# Reading a Neutral Protease Surface, One Antibody Change at a Time

Target, neutral protease from Bacillales: MTDFSSDLVYQYESGALNEAISDIFGTLAEFHDNNDPDFEIGEDIYTPNTAGDALRSMSDPTKYGDPDHYSVRYTGTSDNGGVHINSGIINKAAYLLSEGGTHYGVSVPGVGTDKMGAIFYRANTVYFTSSTNFSQARAGLVQAAKDLYGSASAEVNAVNKAFDAVGVY

Starting design, an antibody Fv with a heavy and a light chain: VH: DVQLQESGPSLVKPSQTLSLTCSVTGDSIDNNLWSWIRKFPGNRLEYMGYVLGERGTDYNPSLKSRISITRDTSKNQYYLDLNSVTTEDTATYYCANRMLDYWGQGTLVTVSA VL: DIVLTQSPATLSVTPGNSVSLSCRASQSVNDQLHWYQQKSHESPRLLIKYADDLESGIPSRFSGSGSGTDFTLSINSVETEDFGMYFCQQRTNFLATFGGGTKLEIK

Every structure and every outcome below is computed, not measured, so real binding may turn out differently from what the models predict. Residues are numbered sequentially along each chain.

## Light-chain p.Gln32Gly

What happens when the glutamine at position 32, in the first light-chain CDR loop, becomes glycine and loses its side chain?

Result: the change is computed to be unfavorable, and the working design stays as it was. Light-chain Gln32 makes only light contact with the target, grazing Arg138, Asn160, Asp164 and Tyr169. With glycine, the model no longer settles on a reliable placement of the antibody, so no replacement contacts can be read. A likely reason is that glycine offers no polar side chain to a neighborhood rich in polar and charged groups.

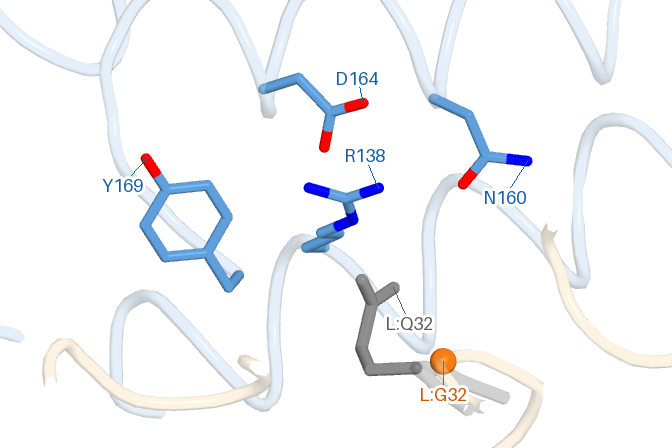
Light-chain p.Gln32Gly, with the old side chain in gray, the new residue in orange and the target's Arg138, Asn160, Asp164 and Tyr169 in blue. Each close-up shows one of several predicted models, with close polar atoms joined by dashes; the discussion ignores those that don't recur across predictions.

## Heavy-chain p.Met99Val

Can the methionine at position 99, in the third heavy-chain CDR loop, be replaced by the shorter valine?

Result: predicted affinity falls, and methionine stays. In the working design, heavy-chain Met99 lies against the target's Val106, on a strand, and Asp164, on a helix. The valine variant gives no trustworthy pose, so its own contacts remain unknown. Valine is still hydrophobic but shorter, so it probably fills this space less well.

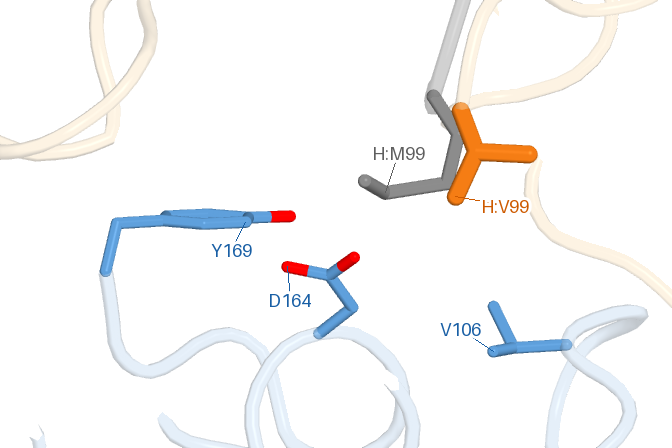
Heavy-chain p.Met99Val beside the target's Val106, Asp164 and Tyr169.

## Heavy-chain p.Met99Gln

What if the same methionine becomes glutamine, which is similar in length but polar?

Result: predicted binding is improved, and the working design now carries Gln99. The new side chain keeps the contacts with the target's Val106 and Asp164 and adds a hydrogen bond to Asp164. Elsewhere, light-chain Gln32 now rests against the target's Arg138. The inference is that glutamine keeps methionine's reach while giving the acidic Asp164 a polar partner.

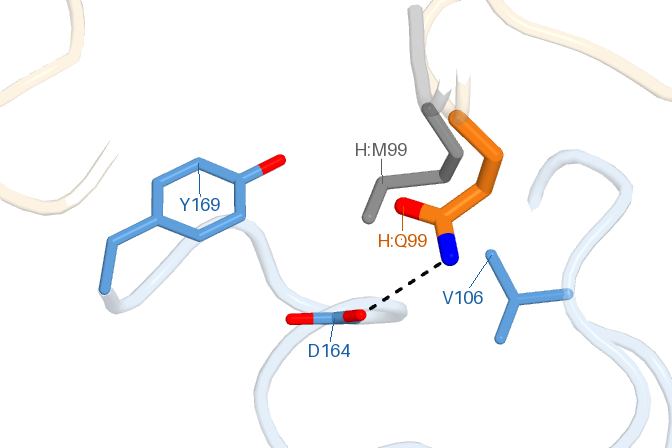
Heavy-chain p.Met99Gln beside the target's Val106, Asp164 and Tyr169.

## Light-chain p.Asp31Tyr

Could an aromatic tyrosine serve better than the aspartate at position 31, in the first light-chain CDR loop?

Result: this variant is predicted to destabilize the complex strongly, so Asp31 is kept. Light-chain Asp31 forms a salt bridge with the target's Lys146, a helical residue. Tyrosine is neutral at ordinary pH and cannot replace that charge pairing, which probably accounts for much of the loss. The variant's pose is too uncertain to show what tyrosine does instead.

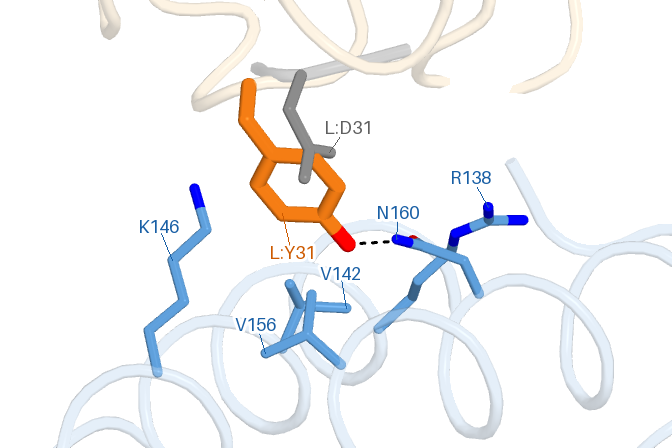
Light-chain p.Asp31Tyr near the target's Arg138, Val142, Lys146, Val156 and Asn160.

## Light-chain p.Arg91Trp

Does a large aromatic tryptophan suit position 91, in the third light-chain CDR loop, better than arginine?

Result: predicted affinity falls sharply, and the arginine remains. Light-chain Arg91 does two jobs in the working design: it forms a salt bridge with the target's Asp164 and lies against Tyr169. No dependable pose emerges for the tryptophan variant. Tryptophan could in principle stack on a tyrosine, but it has no positive charge to offer Asp164, and that is the probable cost.

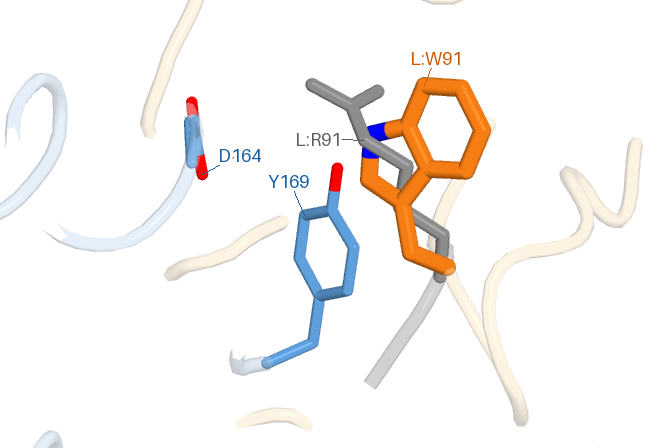
Light-chain p.Arg91Trp beside the target's Asp164 and Tyr169.

## Heavy-chain p.Leu33Val

What does trimming the leucine at position 33, in the first heavy-chain CDR loop, to valine do?

Result: the change is computed to be highly favorable, and Val33 joins the working design. Heavy-chain Leu33 contacts the target's His69 and Tyr104; in this model Val33 keeps only the contact with Tyr104. A hydrogen bond between heavy-chain Arg98 and the target's Tyr169 also disappears. On paper these are losses, so the contacts do not explain the large predicted gain.

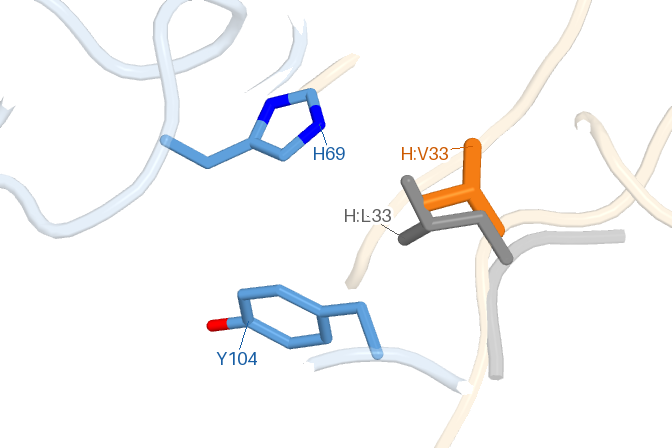
Heavy-chain p.Leu33Val beside the target's His69 and Tyr104.

## Light-chain p.Arg91Leu

If tryptophan is one test of position 91 in the light chain, what does leucine, smaller and purely aliphatic, reveal?

Result: predicted binding is much reduced, so Arg91 stays in place. Here the pose is readable. Light-chain Leu91 still lies against the target's Tyr169, but the salt bridge with Asp164 is gone. Heavy-chain Gln99 picks up a hydrogen bond to Tyr169, which evidently does not make up the difference in the prediction. As with tryptophan, the missing positive charge is the likeliest explanation.

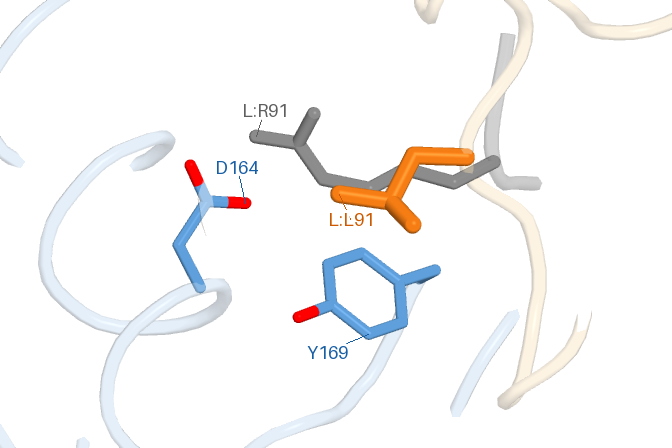
Light-chain p.Arg91Leu beside the target's Asp164 and Tyr169.

## Heavy-chain p.Leu52Val

Position 52, in the second heavy-chain CDR loop, also holds a leucine. Does shortening this one to valine help?

Result: this variant is predicted to destabilize the complex by a wide margin, and Leu52 is retained. Leu52 in the heavy chain contacts the target's His69 and Tyr104, while Val52 reaches only Tyr104. The smaller side chain probably leaves part of this hydrophobic contact unfilled. The same swap at heavy-chain position 33 has the opposite predicted effect, so a substitution's value depends on where it sits.

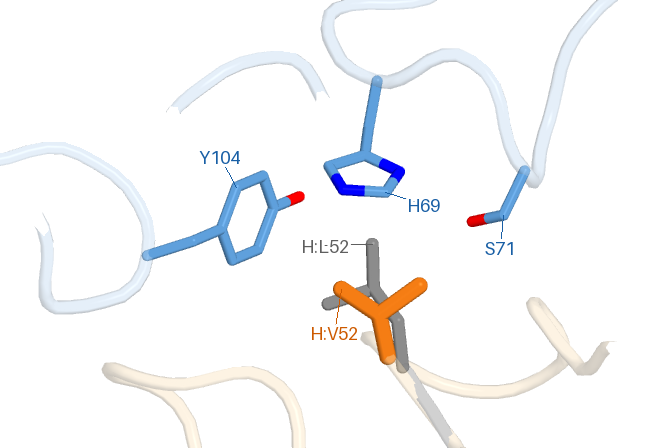
Heavy-chain p.Leu52Val near the target's His69, Ser71 and Tyr104.

## Heavy-chain p.Arg98Trp

Can tryptophan take over from arginine at position 98, in the third heavy-chain CDR loop?

Result: the change is computed to be strongly unfavorable, and the working design keeps Arg98. In that design, heavy-chain Arg98 lies against the target's Tyr169. The model finds no reliable pose with tryptophan, so there is no new contact to compare. The swap replaces a flexible, charged side chain with a rigid, neutral one, and either difference could matter.

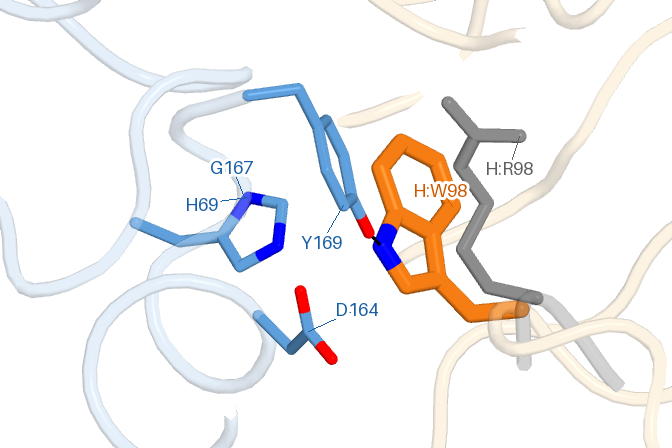
Heavy-chain p.Arg98Trp near the target's His69, Asp164, Gly167 and Tyr169.

## Light-chain p.Phe94Gly

What if the phenylalanine at position 94, in the third light-chain CDR loop, is cut back to glycine?

Result: predicted affinity rises, and Gly94 is carried forward. Light-chain Phe94 lies against the target's Tyr70, whereas Gly94 has no lasting contact with the target at all. An aromatic contact is given up, yet the prediction improves. The contacts do not say why; at most, they suggest that the bulky ring is not needed here.

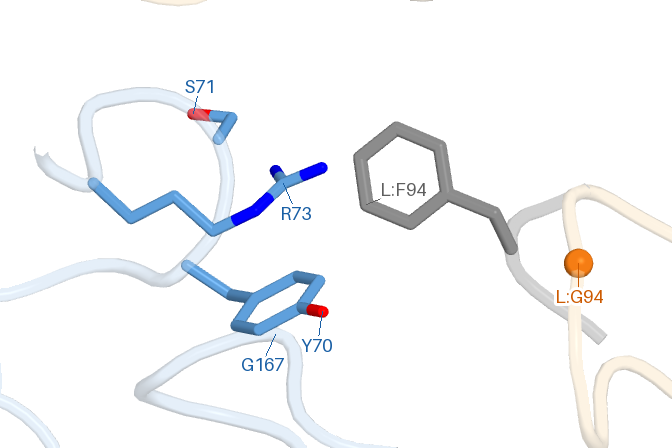
Light-chain p.Phe94Gly near the target's Tyr70, Ser71, Arg73 and Gly167.

## Light-chain p.Tyr50Met with p.Asp53Thr

Two changes come together in the second light-chain CDR loop: tyrosine to methionine at position 50 and aspartate to threonine at position 53. How does the pair fare?

Result: predicted binding is reduced, and neither change is kept. Light-chain Tyr50 contacts the target's Asn160, Lys161 and Asp164 and hydrogen-bonds to Asp164; Met50 touches only Asn160. Asp53 merely grazes Asn157, and Thr53 has no steady contact. The salt bridge from light-chain Arg91 to Asp164 is also lost, though heavy-chain Gln99 gains a hydrogen bond to Tyr169. Methionine lacks tyrosine's hydroxyl group, a plausible part of the cost, but the two changes cannot be judged separately.

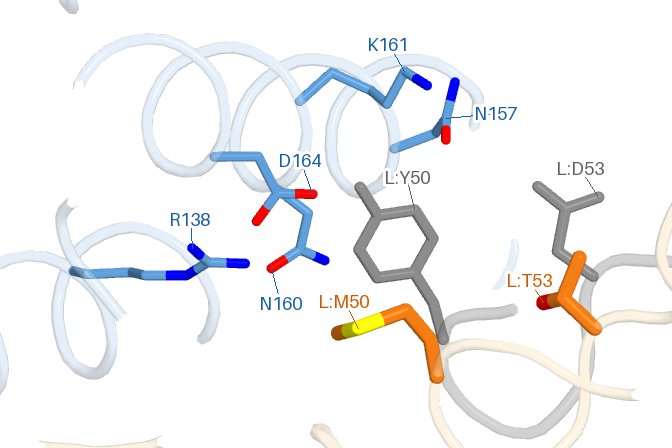
Light-chain p.Tyr50Met and p.Asp53Thr near the target's Arg138, Asn157, Asn160, Lys161 and Asp164.

## Heavy-chain p.Leu52Arg

Back at position 52 in the heavy chain, what does a long, positively charged arginine do in place of leucine?

Result: predicted affinity falls steeply, and leucine holds its place. The antibody is modelled in a different pose, where heavy-chain Arg52 forms a salt bridge with the target's Asp66 and a hydrogen bond to the backbone of Tyr64. Leu52's contacts with His69 and Tyr104 are gone. The likely lesson is that a charged side chain is a poor substitute for a hydrophobic one at this spot, even when it finds partners elsewhere.

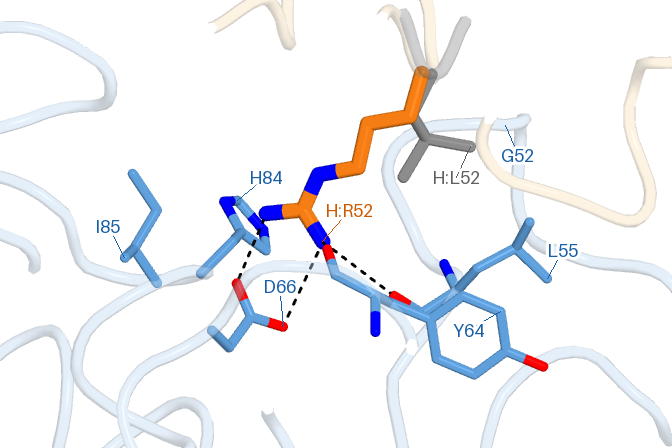
Heavy-chain p.Leu52Arg, with the old binder laid onto the new pose, near the target's Gly52, Leu55, Tyr64, Asp66, His84 and Ile85.

## Heavy-chain p.Asn32Gly

Is the side chain of the asparagine at position 32, in the first heavy-chain CDR loop, needed, or will glycine do?

Result: this variant is predicted to destabilize the complex, and Asn32 is kept. Heavy-chain Asn32 rests against the target's Tyr104, while Gly32 only grazes Tyr104 and Gly105. Two neighbors lose ground as well: Val33 no longer contacts His69, and Arg55 drops its hydrogen bond to the backbone of Val72. Heavy-chain Gln99 gains a hydrogen bond to Tyr169. Removing the side chain probably weakens the contact with Tyr104 directly.

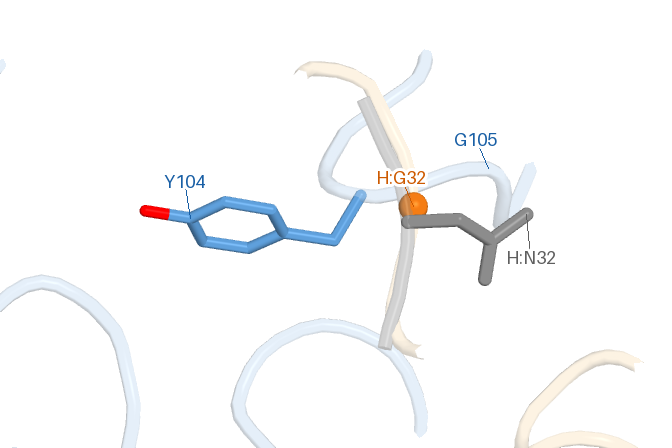
Heavy-chain p.Asn32Gly beside the target's Tyr104 and Gly105.

## Heavy-chain p.Tyr50Ser with p.Thr57Lys

Another pair falls in the second heavy-chain CDR loop: tyrosine to serine at position 50 and threonine to lysine at position 57. What do they do together?

Result: the pair is computed to be favorable, and both changes enter the working design. Heavy-chain Tyr50 lies against the target's Ser71, a contact that Ser50 does not keep. Thr57 has no steady contact, while Lys57 lightly touches Ser71. One modest contact is thus traded for a weaker one, which does not explain the gain, and nothing here shows which change is responsible.

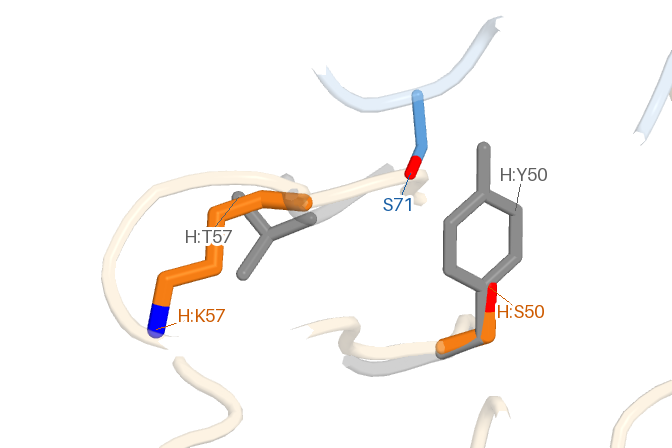
Heavy-chain p.Tyr50Ser and p.Thr57Lys near the target's Ser71.

## Heavy-chain p.Gly56Asp

Does the glycine at position 56, in the same heavy-chain loop, tolerate an aspartate?

Result: predicted binding is greatly reduced, and Gly56 stays. Heavy-chain Gly56 brushes the target's Ser71 and Val72; Asp56 has no steady contact. The neighboring Arg55 also loses its hydrogen bond to the backbone of Val72. Aspartate brings both bulk and negative charge where glycine has neither, and one or both probably disturb this close approach.

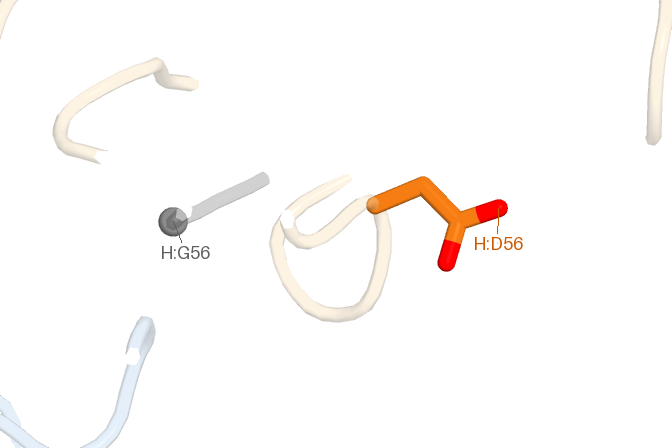
Heavy-chain p.Gly56Asp, with the old binder laid onto the new pose and no target residue close enough to be drawn.

## Light-chain p.Asn30Thr

Does it matter whether position 30, in the first light-chain CDR loop, holds asparagine or threonine?

Result: predicted affinity is essentially unchanged, so the working design keeps Asn30. Either residue only skims the target's Ala139. Both are small and polar, and with so slight a contact there is little for the swap to alter.

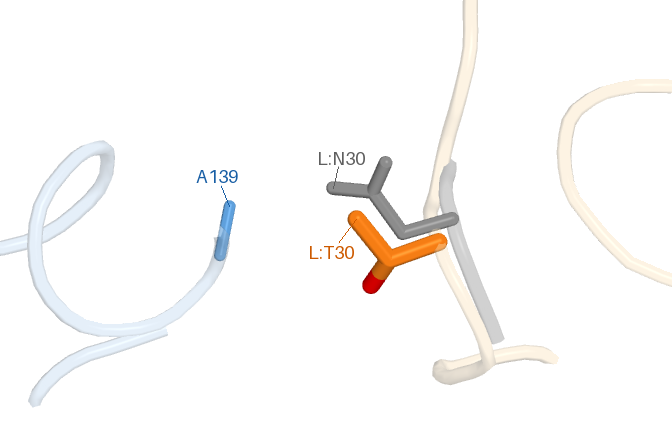
Light-chain p.Asn30Thr beside the target's Ala139.

## The final design

The best design overall is the one carrying heavy-chain p.Leu33Val, p.Tyr50Ser, p.Thr57Lys and p.Met99Gln with light-chain p.Phe94Gly. It is predicted to bind far better than the starting design, and its modelled interface is confident.

Final design: VH: DVQLQESGPSLVKPSQTLSLTCSVTGDSIDNNVWSWIRKFPGNRLEYMGSVLGERGKDYNPSLKSRISITRDTSKNQYYLDLNSVTTEDTATYYCANRQLDYWGQGTLVTVSA VL: DIVLTQSPATLSVTPGNSVSLSCRASQSVNDQLHWYQQKSHESPRLLIKYADDLESGIPSRFSGSGSGTDFTLSINSVETEDFGMYFCQQRTNGLATFGGGTKLEIK

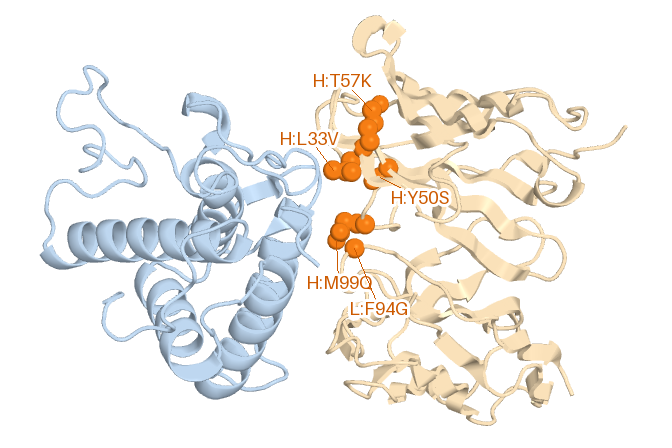
The whole final complex, with the target in pale blue, the binder in pale orange and the side chains that differ from the start as orange spheres.

## What this target wants from a binder

The predictions favor matching charge around the target's helices. Light-chain position 91 calls for arginine, which pairs with Asp164; neither tryptophan nor leucine replaces it. Light-chain position 31 calls for a negative charge facing Lys146. Heavy-chain position 99 favors a long, polar glutamine over methionine, and methionine over valine. Light-chain Gln32 is worth keeping, and so, more tentatively, is Tyr50, which was changed only alongside Asp53.

Around His69 and Tyr104, the predictions favor well-sized hydrophobic side chains: leucine at heavy-chain position 52, not valine or arginine, and valine rather than leucine at position 33. Asparagine at position 32 and arginine at position 98 both outperform their tested replacements.

Near Ser71 and Val72, heavy-chain Gly56 should stay free of an aspartate. Serine at 50 and lysine at 57 are favored only as a pair. In the light chain, position 94 does better without phenylalanine's bulk, and position 30 accepts either asparagine or threonine.

What to avoid, then, is removing a charge that has a partner, placing a charge in the hydrophobic patch, or assuming that more contact always means a better prediction.